# Shaping an antibody against a DUF1697 protein

The target is a DUF1697 domain-containing protein, named for a domain of unknown function. The site on it spans a helix, the loop that follows, and parts of a nearby strand and neighboring helices. The binder is an antibody Fv with a heavy chain (HC) and a light chain (LC).

Target sequence: MTRYVALLRAVNIGGGSSMVMTELKEVFVSCGFDGVATYIQSGNVVFGCPETDEVAILAEIDRGIKQRWGRDVPVLLRSLAELDAMIAANPYLDVQTDHTKLLVTMLSSDPGADKQAALAAPPGETGTLTLLGRDVFVHVPDGYGRSKLSNAFVEKKTGVVGTTRNWRSVLKLRDMAAA

Starting antibody: VH: DVQLQESGPSLVKPSQTLSLTCSVTGDPDYYGRWSWIRKFPGNRLEYMGYVLFDWVAVYNPSLKSRISITRDTSKNQYYLDLNSVTTEDTATYYCANRGLAYWGQGTLVTVSA VL: DIVLTQSPATLSVTPGNSVSLSCRASQSVQRNAHWYQQKSHESPRLLIKYASQRESGIPSRFRGRGRGTRFRLSINSVETEDFGMYFCQQRLGPRLTFGGGTKLEIK

The predicted pose of the binder on its target:
Amino acid sequence: MTRYVALLRAVNIGGGSSMVMTELKEVFVSCGFDGVATYIQSGNVVFGCPETDEVAILAEIDRGIKQRWGRDVPVLLRSLAELDAMIAANPYLDVQTDHTKLLVTMLSSDPGADKQAALAAPPGETGTLTLLGRDVFVHVPDGYGRSKLSNAFVEKKTGVVGTTRNWRSVLKLRDMAAA
Amino acid sequence: DVQLQESGPSLVKPSQTLSLTCSVTGDPDYYGRWSWIRKFPGNRLEYMGYVLFDWVAVYNPSLKSRISITRDTSKNQYYLDLNSVTTEDTATYYCANRGLAYWGQGTLVTVSA
Amino acid sequence: DIVLTQSPATLSVTPGNSVSLSCRASQSVQRNAHWYQQKSHESPRLLIKYASQRESGIPSRFRGRGRGTRFRLSINSVETEDFGMYFCQQRLGPRLTFGGGTKLEIK
């Protein structure tokens, strides 16, 4: 049984219809996943599954979401082992104790070495970012709302779909996945 | 600010386990890297490893079969155990936190018969 | 692991002159290279983080530059308190490594 976190992109950010987290939990249960729990309103779901093929897991999630809401919602997946490796790899770990100023944009795939080499903050930006594998680590000393290092910026520069969470949420999700 | 202080023996015999404690006061980064570093005679620094909270430990591969770094979250202390020491392990040992911006004063450990 | 090679191993300088220390990484660390000073009988002191950002309280005569695999620390007009060891470090996780060091000594 492998533990996972699914992160839905852009859930509940519009003013129209919203995705109810208890219903999202029910969708994941209907996929046959174990120990399903949600965290806050951002579309974070922790669960267990014996399957280790990410593509297969995401296909089941995509079918459930499409059936329930008729929407194609991008979903990012990380195992507990991947979360632990990502947390250890964060080059900005230790430099900021306000964990809302540390973020990660998790990408659906590794954008490759050329994108890693080219990734840079725009002129005038006080924040910094680092791409490792399929994770973009972000440090924003002046706060995320004032930074140009948004989810959209990272997606534009890498050419890969992603979703962003602050470090506090990452640590909480890891803790939930390990329970 | 954070203050760190190493404590433990200054002399250890070959083949024994070297055990050190780092005591931490002030405002550490609890979810950061709780690190151990050593300085050899001849002024070379070696990053030995760290523990993240109490979940994950990451070790220098040259030490991985001998080293353990653990943390007691209730005491603001964390520990280094280095097994099967030899005279090559003679060094000044430092603990560090907050991106290695804050270091203990260091403790010299001599390994000799 | 990422190997950091520092050069020169020893650098002799007359106070008032300027120097530059080199650090080369075996693979790109992007901007995740840092510089430390260690004087005799003291703990290491962080000087420069993220290639070029001076730590609080570090004199402006210390300047870092570089990205990728090549980094330099410059000391403009060396002062007598600047003599000691200088280490580069990388933090492109999960494992952190130090360079072999450069000794800055009086000529």

All structures and binding effects here come from computer prediction, not laboratory measurement. Numbering runs sequentially along each chain rather than following an antibody scheme. Each step makes one swap in the parent, the best design so far.

## The heavy chain along the helix and loop

Step 1 examines HC V58F. Predicted binding is diminished by it. In CDR-H2, the valine only grazes target A88, and the larger phenylalanine finds no lasting contact. Elsewhere, target D94 trades a hydrogen bond from the HC G99 backbone for a salt bridge with LC R91, and LC P94 settles against target A89. These mixed changes don't clearly explain the loss. The parent keeps valine.

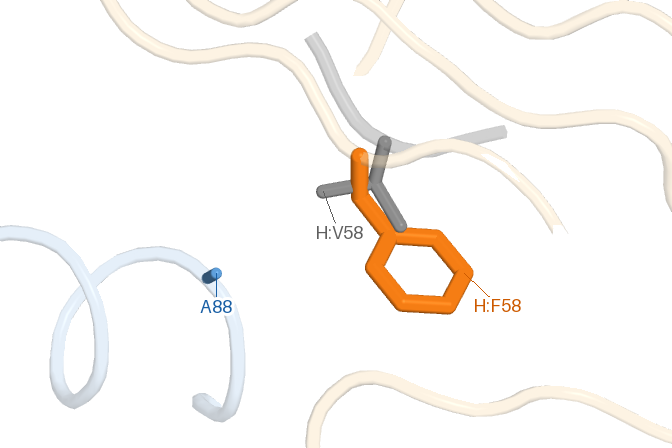
HC V58F beside target A88, with the old side chain in gray, the new one in orange and the target in blue. Throughout, dashed lines are the polar contacts of just the one model drawn; a bond that most other predictions lack is treated as absent in the text.

In step 2, the HC R98Y variant shows essentially unchanged binding in the model. The CDR-H3 arginine rests on target T97, while tyrosine just brushes target D94 and T97. HC F53 replaces HC W55 against target L171, and HC V56 leaves target D84. The positive charge seems dispensable here, but the swap is not kept.

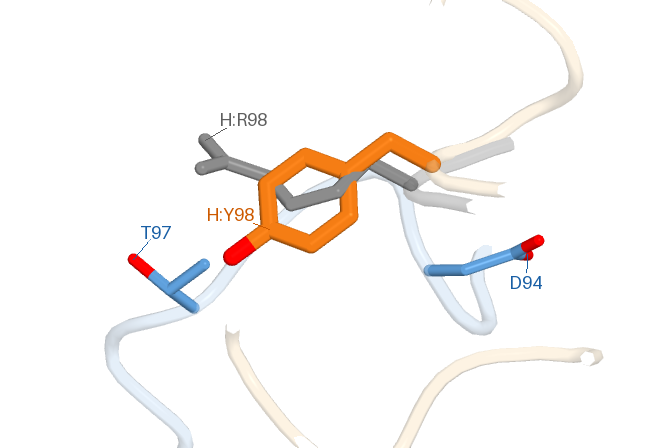
HC R98Y with target D94 and T97.

Step 3, HC V56I, is predicted to be an affinity-enhancing change. This CDR-H2 valine lies against D84 on the target helix. Isoleucine holds that contact and also reaches target I87, so its extra carbon plausibly buries more nonpolar surface. HC W55 gains a hydrogen bond to target D84 and hands target L171 over to HC F53, while the HC G99 backbone loses its bond to target D94. This design becomes the parent.

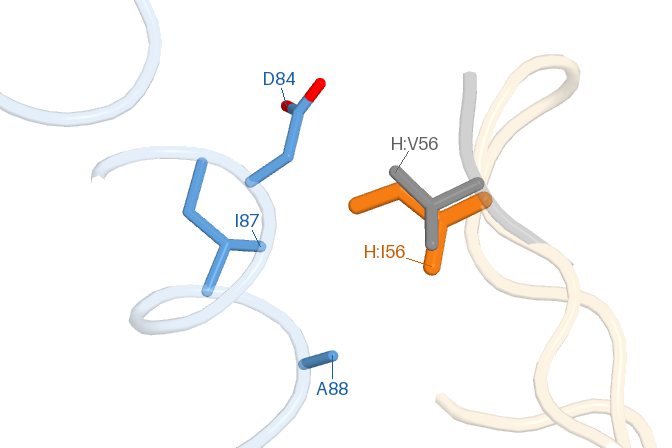
HC V56I with target D84, I87 and A88.

## CDR-L1 and CDR-H2, on either side of the target loop

In step 4, computed affinity following LC N32V turns out lower. The CDR-L1 asparagine sits against target P91 and hydrogen-bonds to target T130. Valine still touches the proline, but its side chain cannot form hydrogen bonds. With no other contact changing, the missing bond is the likely cost, and asparagine stays.

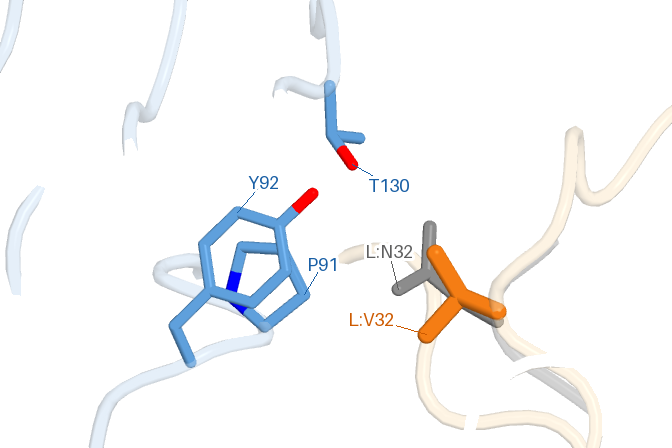
LC N32V with target P91, Y92 and T130.

Owing to HC L52Q in step 5, the modelled complex weakens sharply. The CDR-H2 leucine nestles against target I87 and L93, whereas glutamine only skims those two and A88. HC R33 also loses its bond to the target N90 backbone, and HC I56 slides from target D84 to A88. A new salt bridge from LC R91 to target D94 does not make up the difference. A polar amide is probably a poor match for this greasy patch, and the swap is dropped.

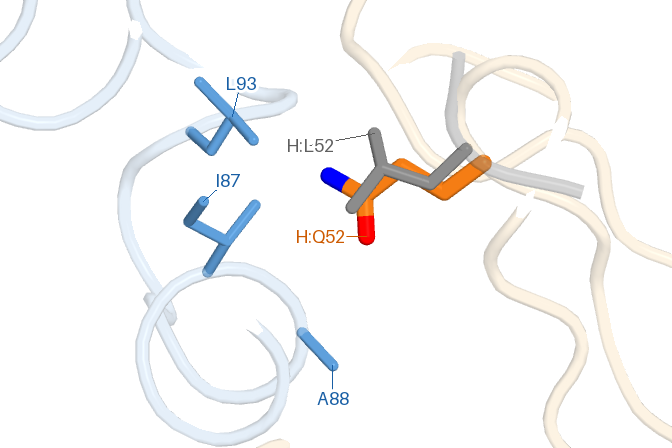
HC L52Q with target I87, A88 and L93.

In step 6, HC Y50M makes predicted binding stronger. The CDR-H2 tyrosine hydrogen-bonds to the backbone of target A88, which methionine hardly reaches, so the local contacts don't explain the gain. LC R91 does form a salt bridge with target D94, but that bridge also appears in steps 1 and 5, which both lose ground. Perhaps the slimmer, more flexible side chain lets its neighbors settle better. HC Y50M joins HC V56I in the parent.

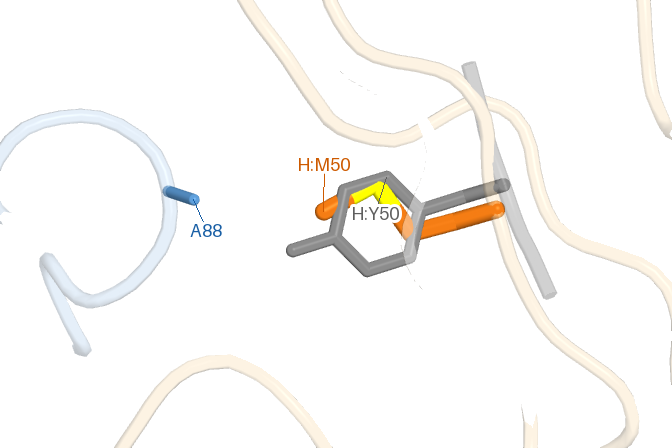
HC Y50M with target A88.

## The target's strand and helix

Step 7 examines LC L92W. Predicted binding is greatly diminished by it. The CDR-L3 leucine leans on L132 in the target strand, and tryptophan spreads across target Q116, T130 and L132. Meanwhile, LC Q30 stops packing against target Q116, and its hydrogen bond moves from the backbone of target L131 to that of Q116. The bulky double ring may win its contacts by displacing a useful neighbor. The parent is unchanged.

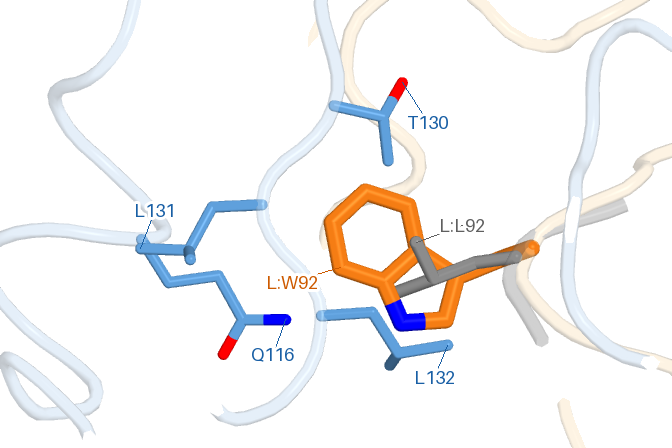
LC L92W with target Q116, T130, L131 and L132.

In step 8, the HC I56M variant shows about the same computed binding. Methionine keeps the contact with target D84 but exchanges I87 for A88, and HC W55 loses its hydrogen bond to target D84. Isoleucine and methionine both reach farther along the helix than valine, which may matter more than the exact residue they touch. Isoleucine stays.

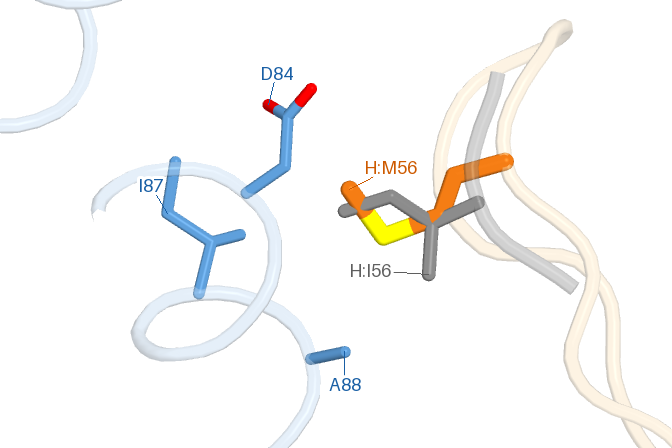
HC I56M with target D84, I87 and A88.

Step 9, LC L92Y, is an affinity-enhancing change for the modelled complex. Where leucine meets only target L132, tyrosine lies along T130, L131 and L132 and hydrogen-bonds to target Q116 and the L131 backbone. CDR-L1 joins in: LC S28 bonds to target Q116 through both backbone and side chain, and LC Q30 adds a bond to that residue's backbone with nothing lost. Given how tryptophan fares, the benefit probably comes from a ring that fits and a well-placed hydroxyl, rather than from bulk. The swap is carried forward.

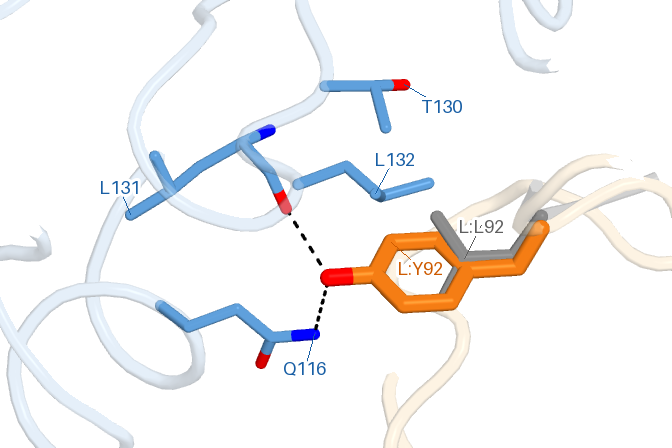
LC L92Y with target Q116, T130, L131 and L132.

## Polar contacts at the loop and strand

In step 10, predicted affinity following HC R33T turns out lower. In the parent, this CDR-H1 arginine hydrogen-bonds to the backbones of target A88 and N90 and forms a salt bridge with target D94. Threonine retains the arginine's packing and backbone bond to that aspartate and offers it a side-chain hydrogen bond, but loses the salt bridge and the bonds to A88 and N90.

HC D29 picks up target T97, and HC G99 regains its backbone bond to target D94, but these apparently cannot replace arginine's reach and charge. Arginine stays.

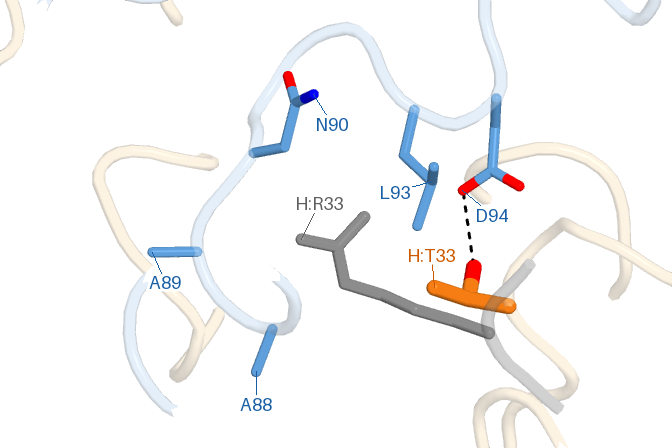
HC R33T with target A88, A89, N90, L93 and D94.

Owing to LC N32F in step 11, the complex is predicted to weaken severely. Phenylalanine presses against target P91, Y92 and T130 but, like valine, gives up the hydrogen bond to T130. The bonds from LC S28 to target Q116 and from HC W55 to target D84 also disappear. The ring may shift the wider interface, which would explain a larger penalty than valine's. The parent keeps asparagine.

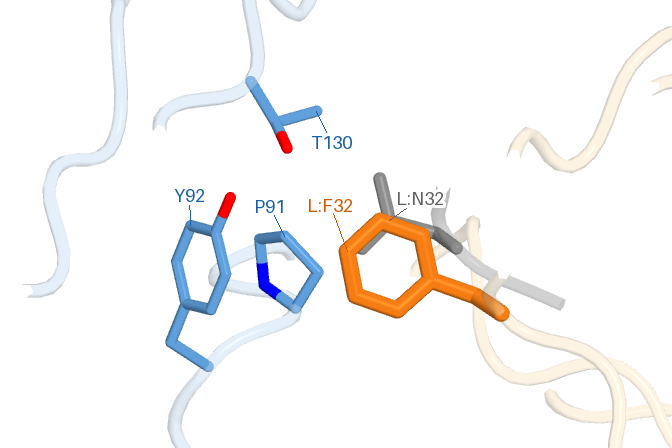
LC N32F with target P91, Y92 and T130.

In step 12, LC Y92K makes modelled binding weaker. Lysine still bonds to target Q116 and touches L132, but lets go of T130 and L131. LC S28 and LC Q30 lose their hydrogen bonds to target Q116 as well. A thin, flexible chain seems unable to cover the strand and support CDR-L1 as tyrosine does, and tyrosine is retained.

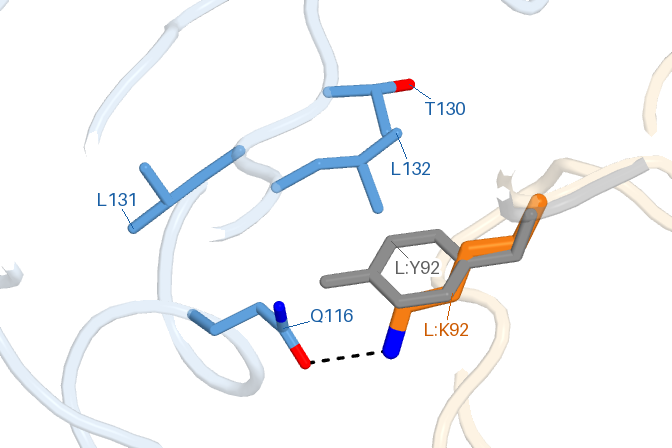
LC Y92K with target Q116, T130, L131 and L132.

## Along CDR-H1 and CDR-L3

Step 13 examines HC D29E. Predicted binding is largely unaffected by it. The CDR-H1 aspartate sits near target D94, another negative charge, while glutamate makes no consistent contact. HC G99 regains its backbone bond to target D94, but HC Y31 leaves target H99 and HC R33 no longer packs against D94. Any relief from repulsion may be offset by those losses. The swap is not kept.

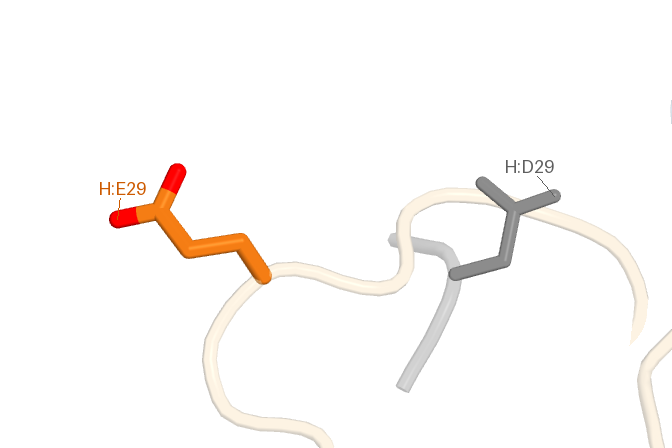
HC D29E, with the old binder laid onto the new pose and no target residue close enough to draw.

In step 14, the LC P94N variant shows roughly unchanged predicted binding. The CDR-L3 proline rests against target A88 and A89, and asparagine keeps only A88. Neither the rigid ring nor the A89 contact appears essential, and the parent stands.

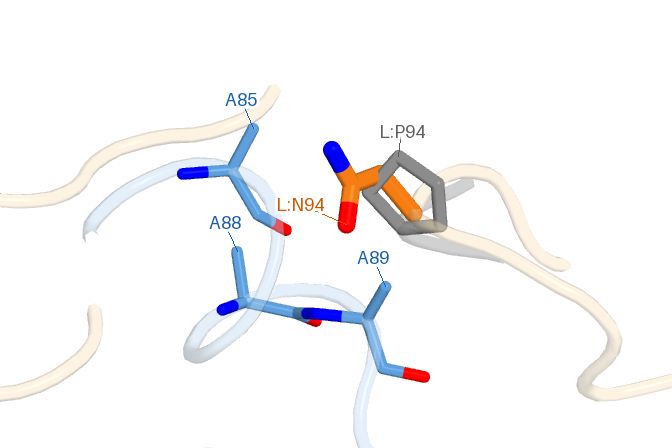
LC P94N with target A85, A88 and A89.

## The whole interface

The best design is the one from step 9, carrying HC Y50M, HC V56I and LC L92Y. It is expected to bind far better than the starting antibody, and its interface is predicted with confidence.

Final antibody: VH: DVQLQESGPSLVKPSQTLSLTCSVTGDPDYYGRWSWIRKFPGNRLEYMGMVLFDWIAVYNPSLKSRISITRDTSKNQYYLDLNSVTTEDTATYYCANRGLAYWGQGTLVTVSA VL: DIVLTQSPATLSVTPGNSVSLSCRASQSVQRNAHWYQQKSHESPRLLIKYASQRESGIPSRFRGRGRGTRFRLSINSVETEDFGMYFCQQRYGPRLTFGGGTKLEIK

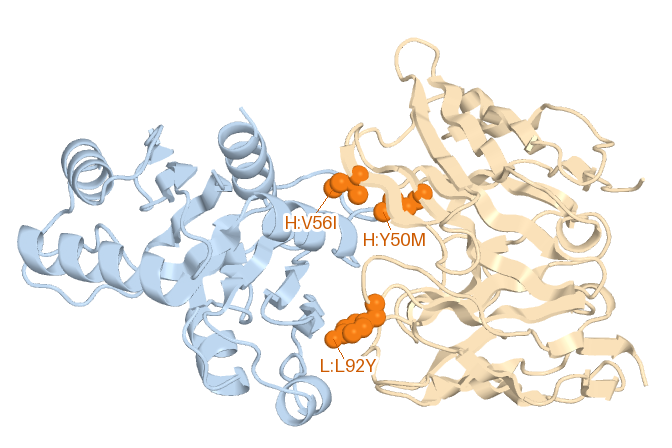
The final complex, with the target in pale blue, the binder in pale orange and the side chains that differ from the start as orange spheres.

Along the target's helix and loop, the predictions favor nonpolar packing beside a long, positively charged side chain. That means leucine at HC 52 against target I87 and L93, isoleucine or methionine at HC 56, and arginine at HC 33 to reach both target D94 and the nearby backbone. They also prefer methionine to tyrosine at HC 50, for reasons that remain unclear.

At the strand, they favor hydrogen bonding from side chains of suitable size: asparagine at LC 32 for target T130, and tyrosine at LC 92 to cover the strand and reach target Q116. HC 29, HC 98 and LC 94 each tolerate the one swap tried.

The predictions argue against a polar amide at HC 52, a short neutral residue at HC 33, nonpolar residues at LC 32, phenylalanine at HC 58, and lysine or tryptophan at LC 92. A large ring that touches more of this target can still be a poor trade when hydrogen bonds around it are lost.